Nanobody binder variants against a Rhizobium DUF1902 protein

The target was a DUF1902 domain-containing protein from Rhizobium, and the sequence used may represent one domain of it. The binder was a 121-residue nanobody (VHH).

Target sequence: MTTIKRYQVEQHTACDGWTNTWTEEEGGETTLQTFSSRAEAMAALTEFLEDLRVAVEAGDMAETYHRADFRVRAVRSRAGVEA

Starting binder: QVQLQESGGGLVQPGGSLRLSCAASGRTYSNGITSWFRQAPGKEREFVAVAILSIDKTFYADSVQGRFTVSRDDAKNTVYLQMNSLKPEDTAVYYCAIKSYASDSRAKTYWGQGTQVTVSA

A model of the two together, with the target as the first chain:
Amino acid sequence: MTTIKRYQVEQHTACDGWTNTWTEEEGGETTLQTFSSRAEAMAALTEFLEDLRVAVEAGDMAETYHRADFRVRAVRSRAGVEA
Amino acid sequence: QVQLQESGGGLVQPGGSLRLSCAASGRTYSNGITSWFRQAPGKEREFVAVAILSIDKTFYADSVQGRFTVSRDDAKNTVYLQMNSLKPEDTAVYYCAIKSYASDSRAKTYWGQGTQVTVSA
């Protein structure tokens, strides 16, 4: 039995705590998005947070979102499983 | 490979309403940021609204706040812009764009071709 370490971006939600809300969908299939390395997950999250900051500034300067509401966490999956 | 198709534009009288659609096909992501922009003849492209799916938030330009509403139908991979109380100043070509975040080259910004909205007496 072989599992591999992958990484996911998690968002802190009021009802469910830290949850991976990032999914991908194609052809009616929905899968949880995971990354092969922490660096890739962090890069995606960083770019998302930068774009979120820009969007908030364009629309409403009073609203803020903090890096602390998001995190990268390691997860285990079966080897060879892909979305 | 996200493909975007805008629809729903047209001619409407001041005070009227229109609903624009931005339908996405191909591989889509829940972390997507969907934006609406507009461009009137002779003017620079102007931000209208943005929907950030993963945090369930929308933001609007001051000029449309309270009149325009973004909504979404996940089953159809479609984002809507409901435009109420339309004014002649809202006349423009409206564009949708989507940006997603992933570990490969598929995570890019994609634009639709635009749909014309004309508000005139």

Residues are numbered sequentially along each chain, not by an antibody scheme. The site on the target included a strand from Thr23 to Glu26, preceded by Thr21 and Trp22, and a helical surface bearing Glu40, Glu47, Phe48, Asp51, Leu52 and Val56. Loops added Gln33, Phe35, Glu63 and Tyr65. In the starting complex, the binder's CDR1 lay along the strand, while CDR2 and CDR3 met the helical surface and the loops.

All structures and binding changes described here were predicted by computation, and none was checked by measurement. Each variant was made from the best design so far and compared with it.

1. R106K exchanged one positive side chain for another in CDR3, where Arg106 had no stable contact with the target. With R106K, the binder was predicted to hold the target about as firmly. Lys106 found no lasting partner either, which probably explains the indifference, although binder Ile55 lost contact with target Tyr65. The edit was not kept.

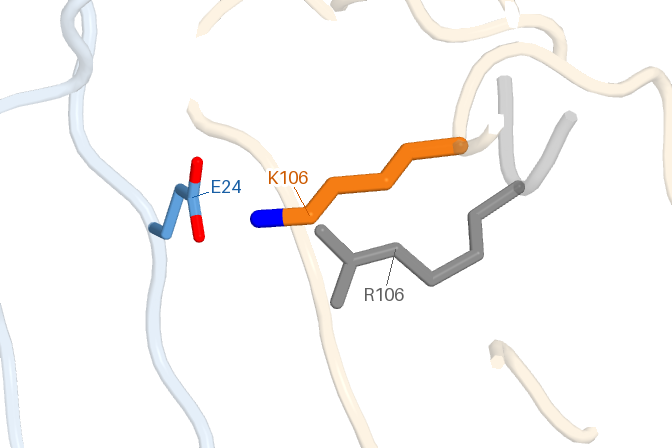
R106K near target Glu24, with the old side chain in gray, the new one in orange and the target's residues in blue. Only one of the repeated predictions is pictured each time, with dashes for its possible hydrogen bonds; the description keeps to bonds found in a majority of the models.

2. Y29L replaced Tyr29 of CDR1, which rested against target Glu24 and Gln33. The edit appeared detrimental to predicted binding and was dropped. The variant could not be placed reliably on the target, so its contacts are unknown. A purely hydrocarbon side chain may be a poor match for these polar neighbours.

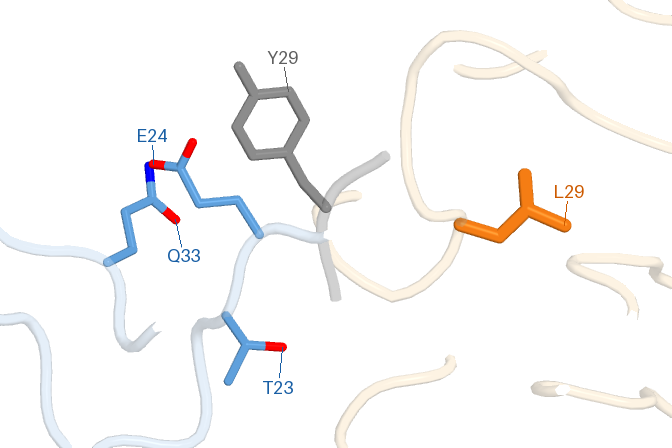
Y29L laid onto the earlier design's pose, with target Thr23, Glu24 and Gln33.

3. S103Y enlarged Ser103 of CDR3, which lay against target Phe35 and Glu40. Following S103Y, the binder was expected to bind more weakly, and serine stayed. Tyr103 touched the same residues, so the contacts do not explain the loss, though the ring evidently found no new partner.

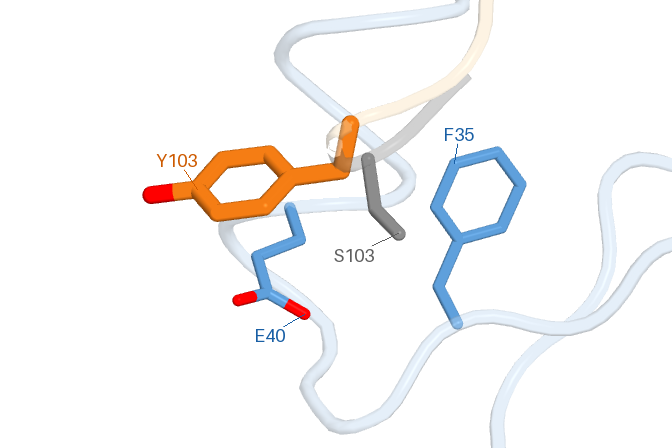
S103Y with target Phe35 and Glu40.

4. Y29H put a smaller, polar ring in place of the tyrosine lying against target Glu24 and Gln33. The Y29H variant roughly kept its predicted affinity and was not adopted. His29 still leaned on Glu24 but no longer reached Gln33. Set beside the leucine result, this suggested that a polar group near Glu24 mattered more than the Gln33 contact.

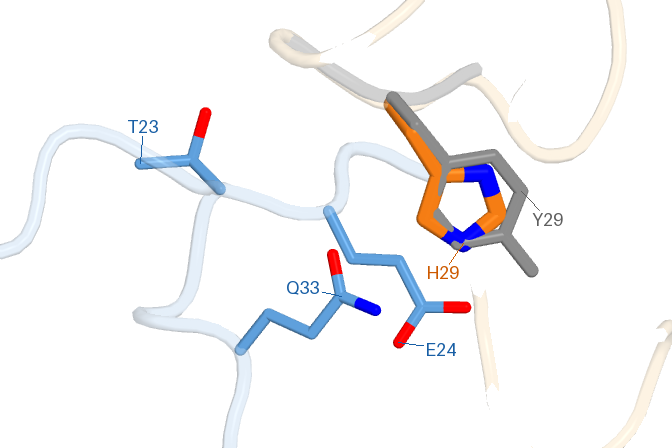
Y29H with target Thr23, Glu24 and Gln33.

5. I55V shortened Ile55 of CDR2, which sat against target Leu52 and Tyr65. With I55V, the binder held the target about as firmly in the model, and isoleucine was retained. Val55 touched target His66 instead, and binder Ser103 lost contact with target Phe35. The new contact may have offset those lost.

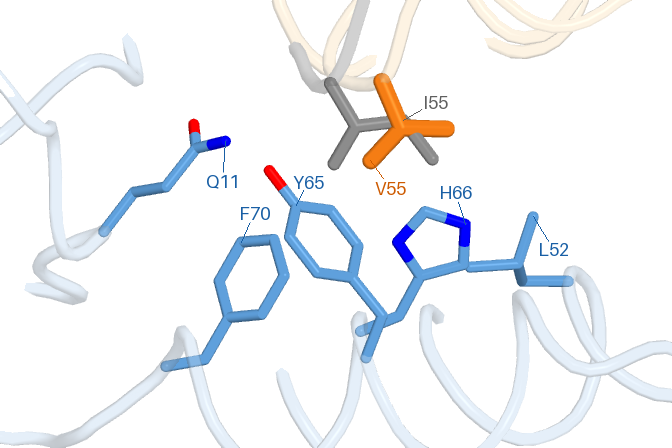
I55V with target Leu52, Tyr65 and His66.

6. Y29F and Y101F each removed a tyrosine hydroxyl. Tyr29 touched target Glu24 and Gln33. Tyr101 of CDR3 nestled among target Trp22, Glu47, Phe48 and Asp51, hydrogen-bonded to Asp51 and made a backbone hydrogen bond with Gln33. The pair appeared highly detrimental to computed binding and was discarded. No dependable pose emerged. Phenylalanine cannot donate a side-chain hydrogen bond to Asp51, which is a plausible cause, but the loss of polarity at position 29 could also have contributed.

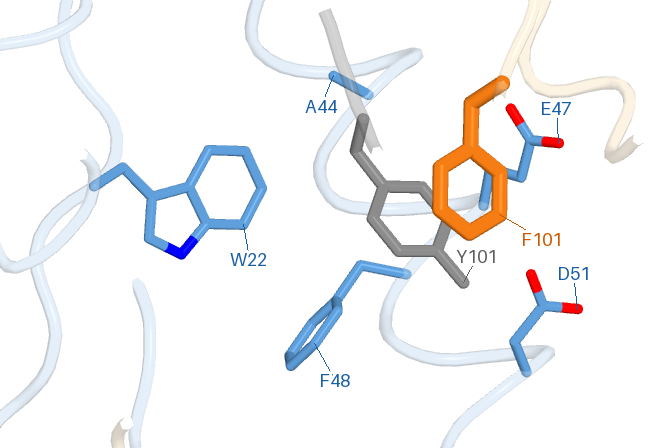
Y101F laid onto the earlier design's pose, with target Trp22, Glu47, Phe48 and Asp51.

7. S30Y placed a large ring at Ser30 of CDR1. The serine fitted against target Thr23, paired with it backbone to backbone, and hydrogen-bonded to its side chain and to the backbone of Thr21 and Thr23. Following S30Y, predicted binding was weaker, and the edit was not kept. Tyr30 preserved the backbone pairing and lay against Thr21, but the other hydrogen bonds disappeared. Its hydroxyl probably sat too far from the main chain to replace that of serine.

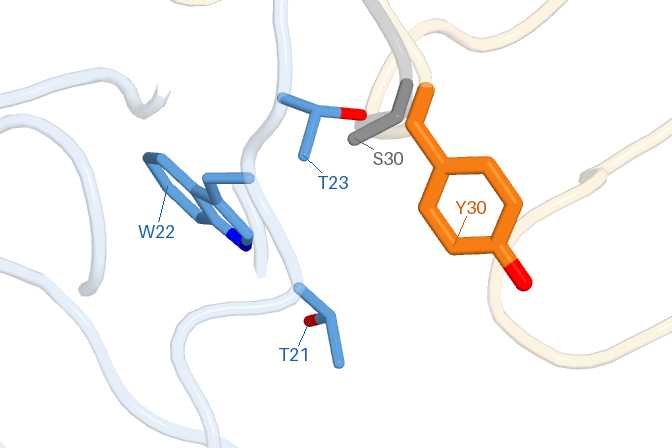
S30Y with target Thr21, Trp22 and Thr23.

8. T28N and Y29V changed adjacent CDR1 residues. Thr28 formed a backbone-to-backbone hydrogen bond with target Glu25, and Tyr29 touched target Glu24 and Gln33. This variant lost a great deal of predicted affinity and was set aside. Its placement was too uncertain to read contacts from. Valine, like leucine, offers Glu24 nothing polar, and asparagine may have loosened the strand pairing, but the effects could not be separated.

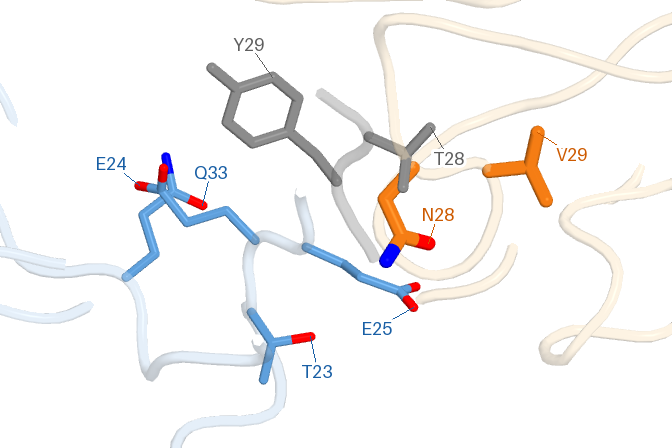
T28N and Y29V laid onto the earlier design's pose, with target Thr23, Glu24, Glu25 and Gln33.

9. N31M replaced Asn31 of CDR1, which rested on target Trp22 and hydrogen-bonded to target Gln33. With N31M, the binder was predicted to hold the target far less firmly, so asparagine stayed. The model gave no trustworthy binding position. Methionine is longer and lacks the amide, so it may have both crowded the space beside Trp22 and left Gln33 without a partner.

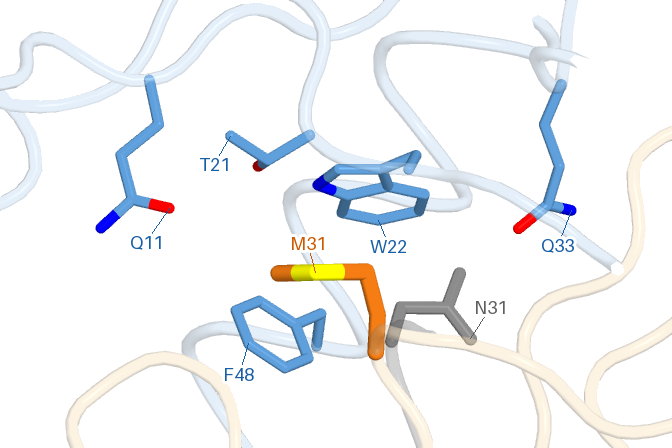
N31M with target Trp22, Gln33 and Phe48.

10. R27S and S30T were made together in CDR1. Arg27 formed a salt bridge with target Glu26, and Ser30 hydrogen-bonded to target Thr21 and Thr23. The combination appeared detrimental to modelled binding and was dropped. Ser27 touched and hydrogen-bonded to target Glu24 and Glu26, while Thr30 kept the serine's hydrogen bonds but fitted less closely against Thr23. Losing the charge pair is a likely cause, although the added methyl group at position 30 cannot be ruled out.

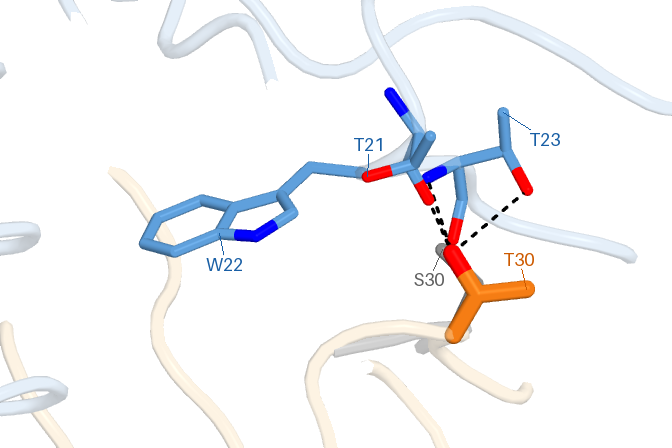
S30T with target Thr21, Trp22 and Thr23.

11. G26Q and S30N altered Gly26 of CDR1, which only grazed target Glu25 and Glu26, and Ser30, the hydrogen-bond partner of target Thr21 and Thr23. Following these edits, the binder was expected to bind more weakly, and neither was kept. The pose was uncertain. Asparagine may not reproduce the short reach of the serine hydroxyl, or the loop may depend on the backbone freedom of glycine.

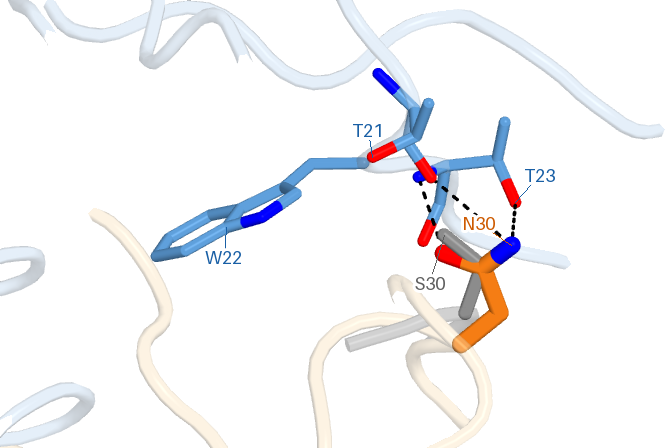
S30N with target Thr21, Trp22 and Thr23.

12. S54A removed the hydroxyl of Ser54 in CDR2, which made only glancing contact with target Gln11 and Phe48. The S54A variant had about the same computed affinity and was not adopted. Ala54 settled against Phe48 and made a backbone hydrogen bond with Gln11. These contacts apparently added little, and the hydroxyl seemed dispensable.

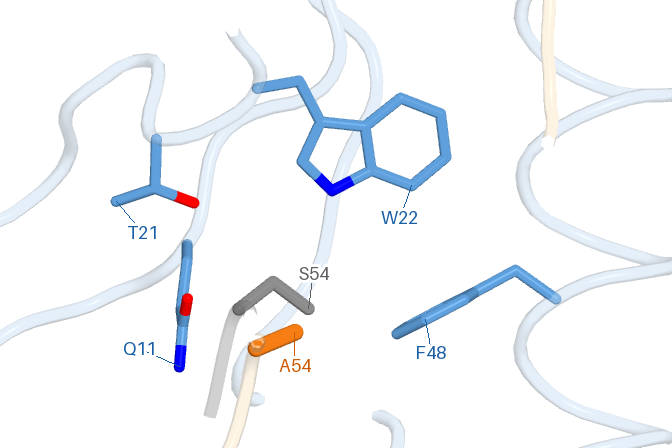
S54A with target Gln11 and Phe48.

13. L53R put a positive charge at Leu53 of CDR2, which had no persistent contact with the target. With L53R, the binder was predicted to hold the target more firmly, and this became the best design so far. Arg53 made no stable contact either, so direct interactions do not explain the gain. Long-range attraction to the acidic site is one possibility, and replacing an exposed hydrophobic side chain is another.

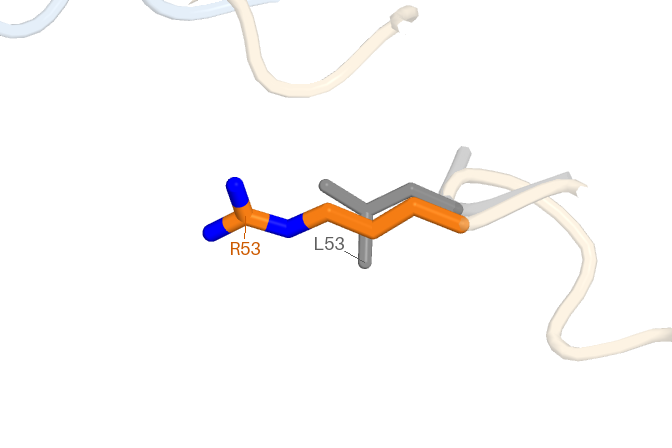
Close-up of L53R, with no target residue near enough to be drawn.

14. K99N shortened and neutralized Lys99 of CDR3, which lay against target Glu47 and Asp51 and formed salt bridges with them. The edit appeared detrimental to predicted binding, and lysine stayed. Asn99 managed only hydrogen bonding to Asp51, while binder Val50 gained contact with target Ala55. A short neutral amide probably could not replace a positive charge between these carboxylates.

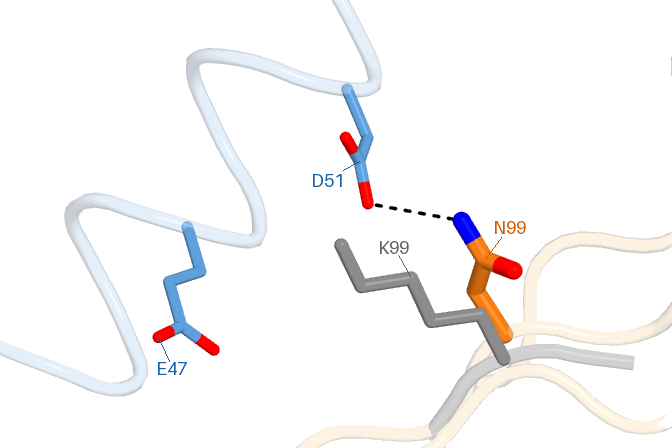
K99N with target Glu47 and Asp51.

15. Y29R and A102S changed Tyr29, which touched target Glu24 and Gln33, and Ala102 of CDR3, which just brushed target Gln33, Phe35 and Ala44. Following these edits, predicted binding was stronger, and both were carried forward alongside L53R. Arg29 lay against Glu24 and formed a salt bridge with it, whereas Ser102 remained as marginal as alanine. Binder Ile33 also gained contact with target Asp51, and binder Lys57 drew against target Glu63. The salt bridge would fit the apparent preference for polarity at position 29, but neither edit was tested alone.

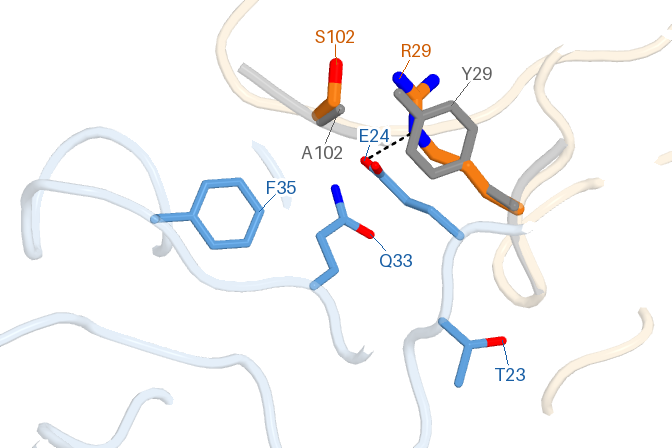
Y29R and A102S with target Glu24, Gln33 and Phe35.

16. K99H substituted an imidazole ring for the lysine that bridged target Glu47 and Asp51. The K99H variant lost much of its predicted affinity and was discarded. His99 scarcely reached Asp51. Binder Arg106 formed a salt bridge with Glu47, but this did not make up the loss. Histidine is shorter than lysine and mostly uncharged at neutral pH, so it probably fell short for the same reasons as asparagine.

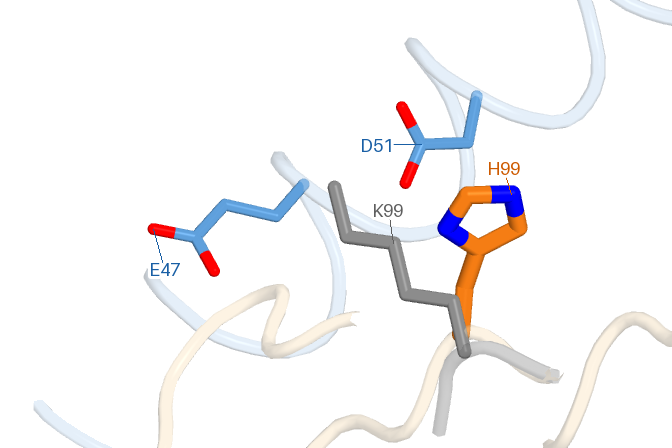
K99H with target Glu47 and Asp51.

17. R27L and K99G each removed a positive charge. Arg27 now touched target Glu24 and Glu26, with a salt bridge to the latter, and Lys99 paired with target Glu47 and Asp51. With these edits, the binder held the target far less firmly in the model, and neither was kept. Leu27 touched only Glu24, Gly99 had no lasting contact, and the binder shifted position. Binder Ile33 and Phe47 lost contact with target Phe48 and Ala58, respectively, and binder Ser54 lost a backbone hydrogen bond with target Gln11. The missing salt bridges probably loosened the whole interface, though the share of each edit is unknown.

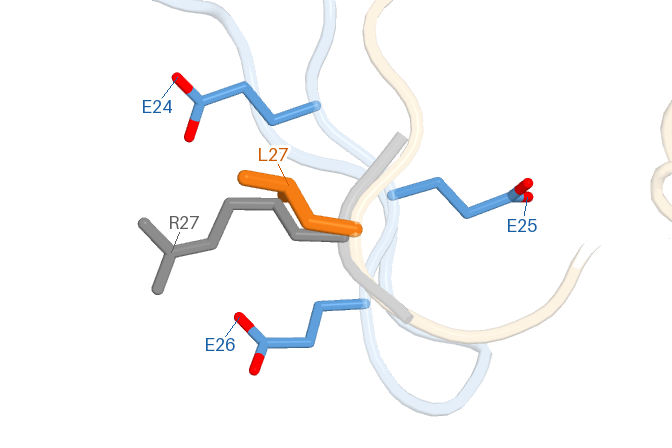
R27L with target Glu24, Glu25 and Glu26.

18. I33F introduced an aromatic ring at Ile33 of CDR1, which rested against target Phe48 and Asp51. The edit appeared beneficial to predicted binding and joined the best design so far. Phe33 kept those contacts and also reached target Leu52. Binder Asn31 and Ile52 came to rest on target Phe48, and binder Phe59 took over target Leu52 from Ile52, while the backbone hydrogen bond from binder Ser54 to target Gln11 was absent. The larger ring likely filled out a hydrophobic cluster against the helix.

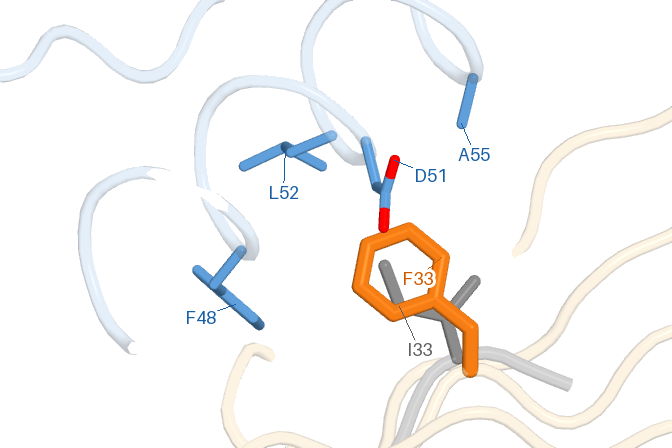
I33F with target Phe48, Asp51, Leu52 and Ala55.

19. G26Y and F33A enlarged Gly26, which lightly touched target Glu25 and Glu26, and trimmed Phe33, which lay against target Phe48, Asp51 and Leu52. Following these edits, the binder was expected to bind far more weakly, and both were dropped. No reliable pose was obtained. Alanine would leave a gap in the hydrophobic cluster, but tyrosine at position 26 may also have distorted CDR1.

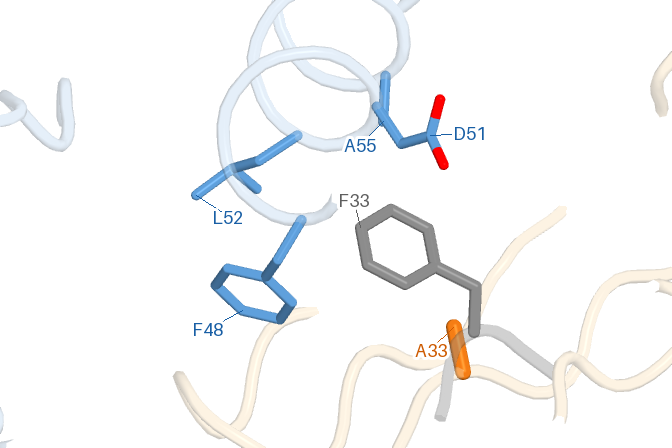
F33A laid onto the earlier design's pose, with target Phe48, Asp51, Leu52 and Ala55.

The best design overall was variant 18, carrying Y29R, I33F, L53R and A102S. It was predicted to bind far better than the starting nanobody, and its interface was modelled with confidence.

Final binder: QVQLQESGGGLVQPGGSLRLSCAASGRTRSNGFTSWFRQAPGKEREFVAVAIRSIDKTFYADSVQGRFTVSRDDAKNTVYLQMNSLKPEDTAVYYCAIKSYSSDSRAKTYWGQGTQVTVSA

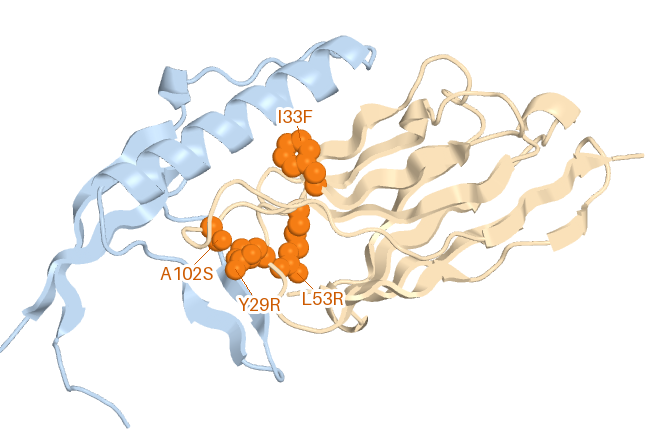
The whole final complex, with the target in pale blue, the binder in pale orange and the side chains that differ from the start as orange spheres.

The predictions favored a binder that met this target's acidic residues with long, positively charged side chains. The clearest case was binder Lys99 between target Glu47 and Asp51, where every shorter, neutral replacement weakened predicted binding. Binder Arg27 and Arg29 paired with target Glu26 and Glu24, although their individual contributions were not isolated. Binder Arg53 helped without a stable contact.

Along the target's strand, the models favored backbone pairing through binder positions 28 and 30, a small hydroxyl-bearing Ser30 beside target Thr21 and Thr23, and the amide of binder Asn31 next to target Gln33. On the helix, they favored aromatic bulk at binder position 33 against target Phe48 and Leu52, supported by binder Ile52 and Phe59, with binder Tyr101 offering a ring to Phe48 and a hydroxyl to Asp51. Conservative edits at binder positions 54, 55 and 106 made little difference.

The predictions argued against removing the charge at binder position 99, using a nonpolar side chain at 29, or adding bulk at 30, 31 or 103. Replacing Gly26 or Arg27, shrinking Phe33 and removing the Tyr101 hydroxyl also looked unfavorable, but each was seen only together with another edit.